# Refining a minibinder against a MobA/VirD2-like nuclease domain

The target is a MobA/VirD2-like nuclease domain-containing protein from Nostocales, and the sequence shown may cover just one of its domains.

Target sequence: MIIIESALTDFLLINKLDRKQQRLMANLVNVGEATPYIVNTFNKRSKLRPRLKKFGIYVKLIFKDIQNVSQEENYQQLLDKYLKDIGWNDLQYIAFITYSSDYAQIEIILNRVISETKIIDLKCLKASRRQYKILHRAYTQMCK

The site centres on the target's N-terminal strand, which pairs with the fourth strand of a 64-residue binder. The binder's first helix lies over target I2, I4, Y58 and K60, while its C-terminal end meets the target stretch from K126 to Y132.

Starting binder: RFTPRELRRAIELAIRTVRELADRVDGEARDFNVTINPDDGSAKMTPLLFTAKAVDPIKVYIAP

A model of the two together, with the target as the first chain:
């Protein structure tokens, strides 16, 4: 299992992911909207903190040996549980899923800006053993 | 616990992913510092020579 986290200075990566990958789920944006509307909605939220330059978060989660349990709804539940348990479930985000022969991956674009007065600190980007344990527990439950 | 072969494959996949991300976010990652936890065989990776002006250090955690 692999966790990758990085800060973003723009939301243009949403365009690239949306062109090539399947939308999995979203929060504080309608997952059915056209890509330019989604990017504009993310930009509007980040502008609540106009001095904040690194206002986005990129996350990639990689799961190996996915054979018979790769239903979209299962991954939606896994991601919802993971984000809730790490405390990011109320962030604006859009997630994409990709299936390959050997693994599945989830790519998530999140907005650090919650409101004019509340953001997620970049120090929370740790890709930690704690986050792995949370993710592994959610994954193991999904594979039952 | 990873076998040595499984760990090598996981590190190689993480390296390719970090290089792709660095290119996409106007950055470069040429070398990597990999620290393996001896207790559980998990790994953390840090890109070296990262020159992206718009991206903080990429954080990577690898475990079975």

All structures and binding outcomes here are predictions, with no measurement behind them. Each design mutates the parent sequence, meaning the best binder so far.

## 1. D40E, Y61G and A63D

This design is predicted to bind far worse, and no reliable complex emerges. In the parent, binder Y61 and A63 pair through their backbones with target I3 and M1, and both rest against target Y132. Glycine removes the ring and tends to loosen a strand, while aspartate brings charge to a packed position. D40E also lengthens the salt-bridge partner of target R129, so the cause cannot be singled out.

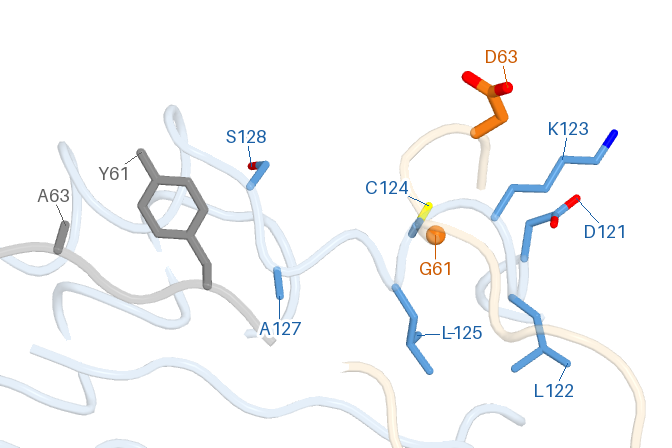
Y61G and A63D, overlaid on the parent's pose near target L125, A127 and S128, with old side chains gray, new ones orange and target residues blue. Each close-up shows one of several predicted models, with close polar atoms joined by dashes; a bond that most other predictions lack is treated as absent in the text.

## 2. L21W and D40Y

The modelled interface deteriorates sharply, leaving the binder's placement uncertain. Binder L21, on the helix, sits against target Y58, where tryptophan may be too bulky. Tyrosine at binder position 40 also gives up the charge that pairs with target R129.

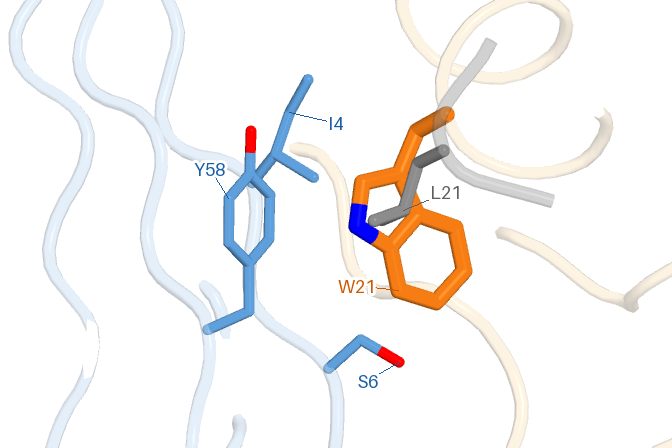
L21W beside target I4, S6 and Y58.

## 3. A14N, R24H and V55M

The result is a much poorer predicted binder with no dependable pose. Binder A14 only grazes target I2, R24 leans on target L13, and V55 has no consistent partner. Asparagine may be unwelcome beside an isoleucine, but these modest contacts do not explain so large a loss.

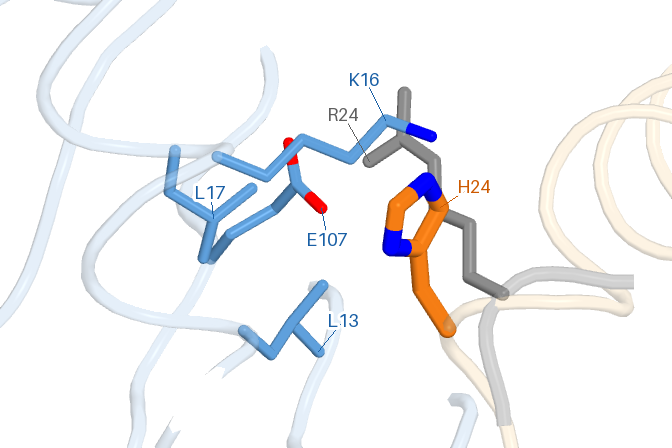
R24H, overlaid on the parent's pose, with target L13, K16 and L17.

## 4. T17F, N37E and A63M

Together these mutations are predicted to be very harmful, and the docking becomes uncertain. Binder T17 fits against target I4 and K60, and A63 against target Y132. Both replacements are much larger and could push the partners apart. Any attraction between the new loop glutamate and nearby target R129 is not enough to compensate.

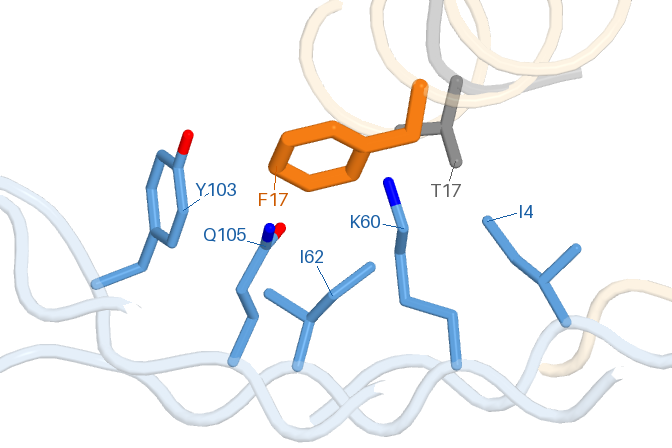
T17F among target I4, K60 and I62.

## 5. D56V and Y61H

This pair is expected to give a far weaker binder, with no trustworthy pose. Valine cannot keep binder D56's salt bridge to target K54. Histidine is smaller and more polar than tyrosine, and may cover target A127, S128, R129 and Y132 less well.

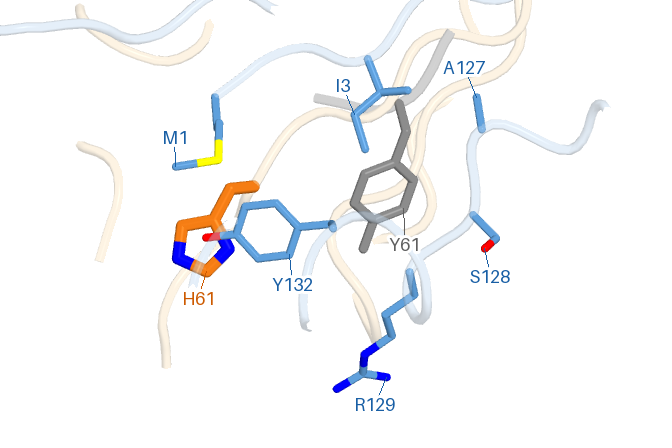
Y61H, overlaid on the parent's pose, with target A127, S128, R129 and Y132.

## 6. T17Q and V60Q

Predicted binding is again much worse, and the complex is poorly defined. Binder T17 and V60 both touch target I4, one from the helix and the other from the strand. Long, polar glutamines probably make a poor enclosure for that hydrophobic side chain.

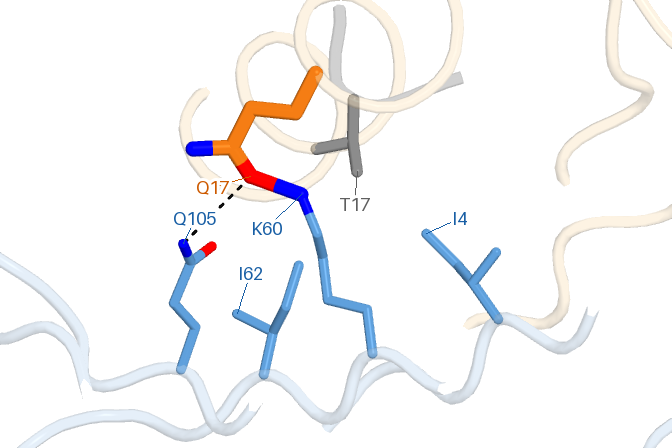
T17Q near target I4, K60 and I62.

## 7. A14F and L21A

The modelled interface deteriorates severely, with no clear docking position. Phenylalanine adds bulk where binder A14 brushes target I2, while alanine removes most of the side chain that reaches target Y58. The helix may be crowded at one point and unsupported at another.

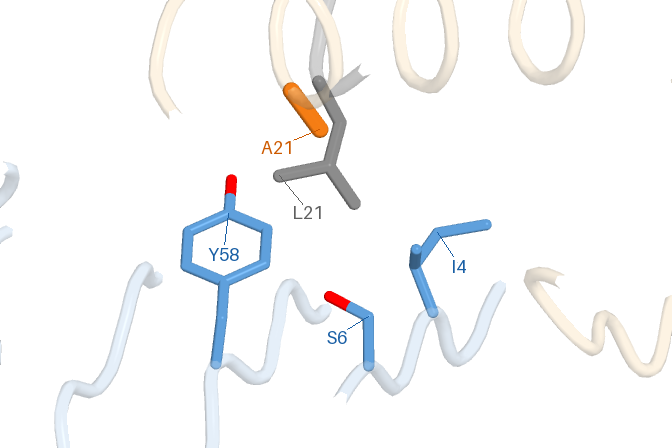
L21A opposite target I4, S6 and Y58.

## 8. A14T, I58N and Y61S

These mutations make a far poorer predicted binder that finds no convincing pose. Binder A14 lies lightly against target I2, and I58 against target I4, E5 and S6. Serine at binder position 61 gives up a broad aromatic contact, making it a plausible cause, though it is not tested alone.

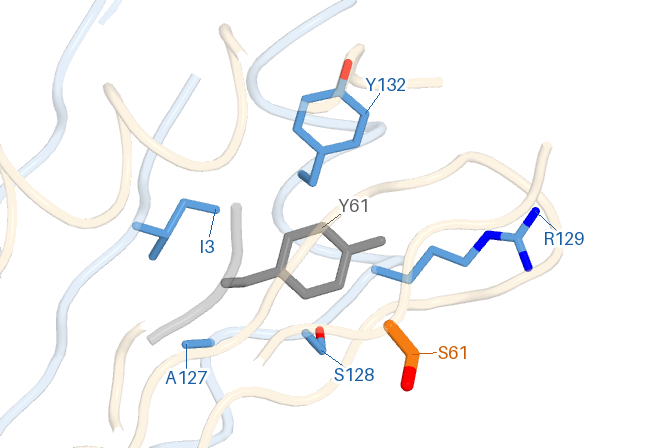
Y61S, overlaid on the parent's pose, with target I3, R129 and Y132.

## 9. R24N, D40G and A52S

This design is predicted to bind far better and becomes the parent sequence. Binder R24 rested on target L13, whereas N24 lies against target K16 and hydrogen bonds to target K20. A neutral amide plausibly suits these lysines better than a positive arginine. G40 gives up the salt bridge to target R129, which therefore appears dispensable, and S52 makes no lasting contact.

Elsewhere, binder K53 and A54 gain backbone hydrogen bonds with target T9, and binder T17 takes over from binder L13 in touching target I62. The credit belongs to the mutations as a set.

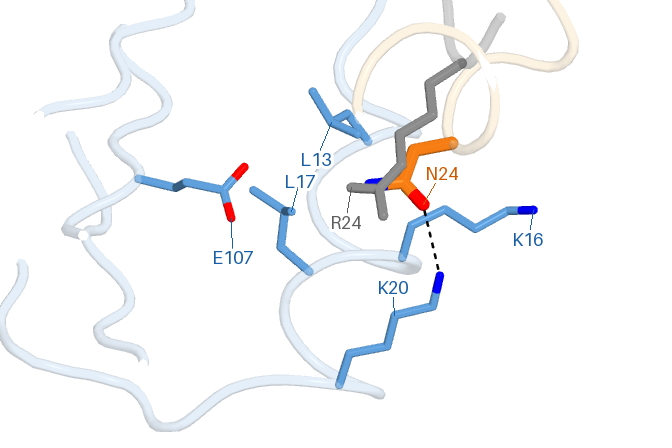
R24N with target L13, K16, L17 and K20.

## 10. L13K and A63I

The new parent's modelled interface deteriorates greatly, and the pose becomes unreliable. Binder L13 nestles against target I2 and Y103, where lysine would put a charge on a hydrophobic patch. Isoleucine may also crowd target Y132, which the small binder A63 fits against.

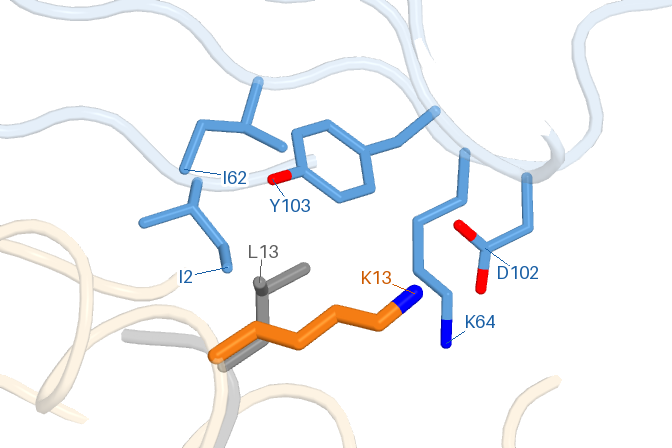
L13K, overlaid on the parent's pose, near target I2, I62 and Y103.

## 11. A14F, A54F and Y61V

A far weaker binder is expected, with no credible complex. Large rings replace binder A14, now packed against target I2, and binder A54, whose backbone bonds to target T9. Valine favors strands, but probably cannot span the target surface from A127 to Y132 as tyrosine does.

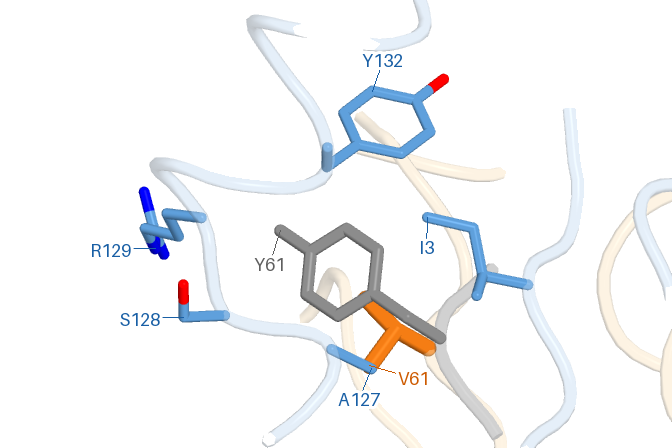
Y61V beside target A127, S128, R129 and Y132.

## 12. A14K, L21M and Y61L

This combination is predicted to be very harmful and yields no settled pose. Lysine brings length and charge next to target I2, and flexible methionine replaces the leucine touching target L13 and Y58. Leucine at binder position 61 stays hydrophobic but lacks the flat ring, which may matter more than hydrophobicity alone.

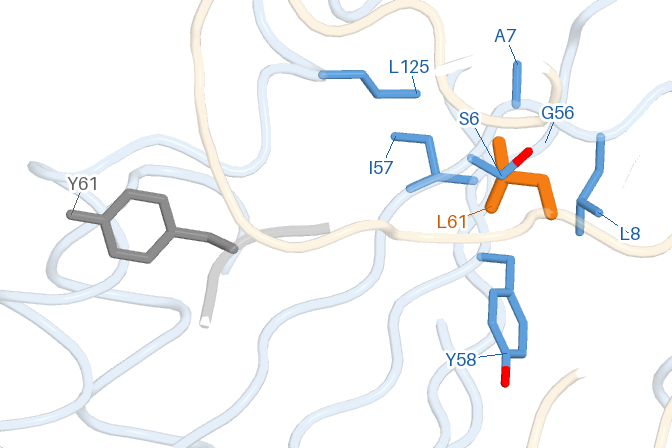
Y61L, overlaid on the parent's pose, near target S6, L8, Y58 and L125.

## 13. R9E and I58V

The modelled interface improves, and both mutations enter the parent sequence. Binder I58 only skimmed the target strand, whereas the smaller valine settles against target S6. Binder E9, like the arginine before it, hardly reaches target K64, although its negative charge may suit that neighbourhood better. Binder E20 also gains a salt bridge to target K60, and binder V25 now touches target L13, suggesting a better-seated helix.

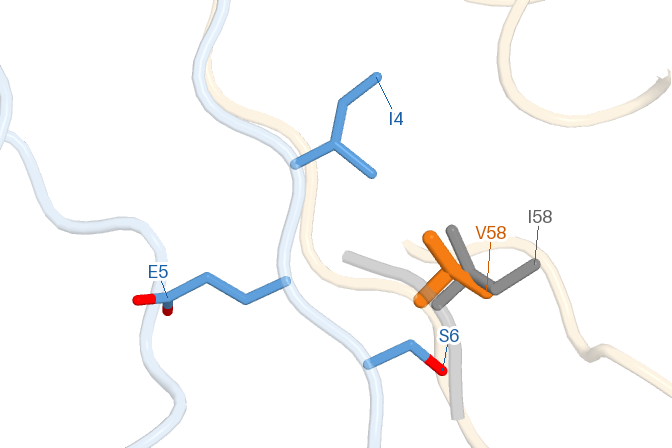
I58V alongside target I4, E5 and S6.

## 14. D56T and P64A

These mutations are predicted to be harmless but bring no clear gain, so the parent stays. Binder T56 trades the salt bridge with target K54 for backbone hydrogen bonds with target S6 and A7. Binder A64 keeps proline's backbone hydrogen bond to target Y132. Binder V55 picks up target L8 as binder V25 loses target L13, so gains and losses may cancel.

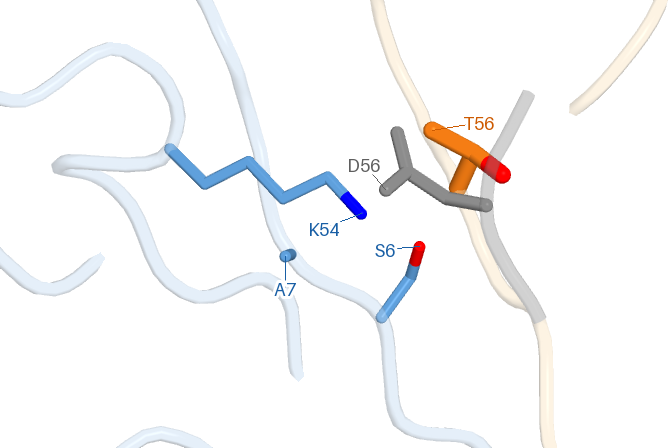
D56T with target S6, A7 and K54.

## 15. T17N, L21F and D56T

This design is predicted to bind far worse, although it still docks. Binder N17 keeps threonine's hydrogen bond to target K60 and its contact with target I62, but loses target I4. Binder F21 spreads beyond target Y58 to S6, L8 and L13, and binder T56 replaces the salt bridge to target K54 with a hydrogen bond. The wider contact of the ring does not rescue the design, and the contacts alone leave the loss unexplained.

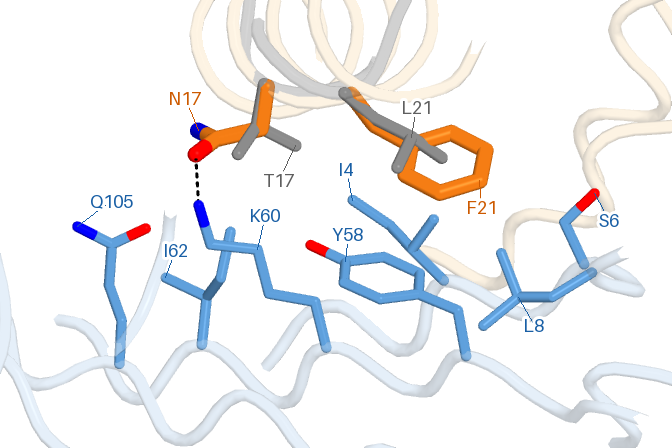
T17N and L21F near target I4, L8, Y58 and K60.

## 16. T17D, V58Q and P64I

The outcome is a much poorer predicted binder with an unresolved pose. Aspartate could attract target K60, but also places a charge beside target I4 and I62. Glutamine may be too long for binder V58's fit against target S6, and isoleucine changes the terminal residue whose backbone bonds to target Y132.

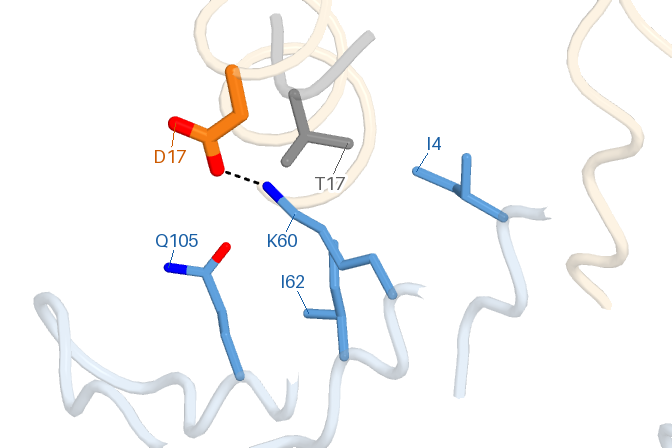
T17D among target I4, K60 and I62.

## 17. T17N, P47A and P57I

This set is predicted to be helpful and is carried forward. Binder N17 again hydrogen bonds to target K60 and lies against target I62, while binder V18 takes over the contact with target I4. Binder N24 and V55 gain backbone hydrogen bonds with target K16 and K54, respectively.

Binder A47 makes no persistent contact and I57 only brushes target E5, so any benefit may come from freeing the binder's strands of prolines. Since T17N is accepted here and D56T was tolerated in design 14, L21F is the likeliest cause of the loss in design 15, though the backgrounds differ.

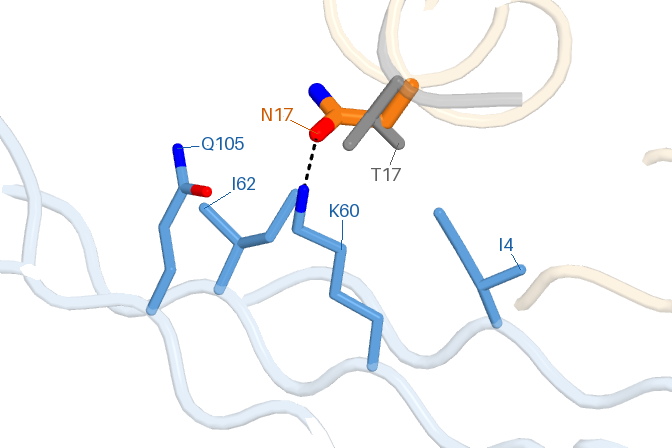
T17N with target I4, K60, I62 and Q105.

## What the predictions favor

Design 17 is the best overall and is expected to be a far stronger binder than the start. It carries R9E, T17N, R24N, D40G, P47A, A52S, P57I and I58V.

Final binder: RFTPRELREAIELAIRNVRELADNVDGEARDFNVTINPDGGSAKMTALLFTSKAVDIVKVYIAP

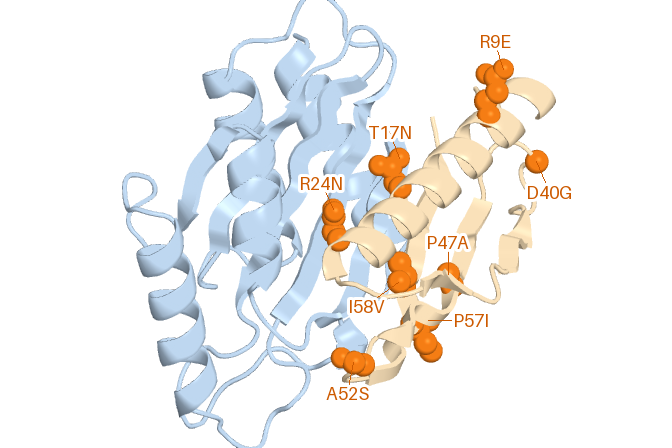
The final complex, with the target pale blue, the binder pale orange and side chains that differ from the start as orange spheres.

The predictions favor a binder strand whose K59, Y61 and A63 pair through the backbone with target E5, I3 and M1. Binder V60 and I62 cover target I4 and I2, and a compact valine at 58 fits target S6. Tyrosine at 61 and alanine at 63 suit the surface around target Y132. Every design replacing either is predicted to bind far worse, although always alongside other mutations.

On the binder helix, the models favor hydrophobic L13, small A14 and V18 over target I2 and I4, and leucine at 21 against target Y58. Position 17 suits a short, neutral side chain that hydrogen bonds to target K60. Around this core, the target's lysines meet acidic or neutral polar partners: binder E20 at K60, N24 and D26 at K16, and D56 at K54, where threonine can also be tolerated.

The predictions argue against bulky rings at binder positions 14, 17 and 21, charge or long polar side chains against target I2 and I4, and giving up the tyrosine at binder position 61.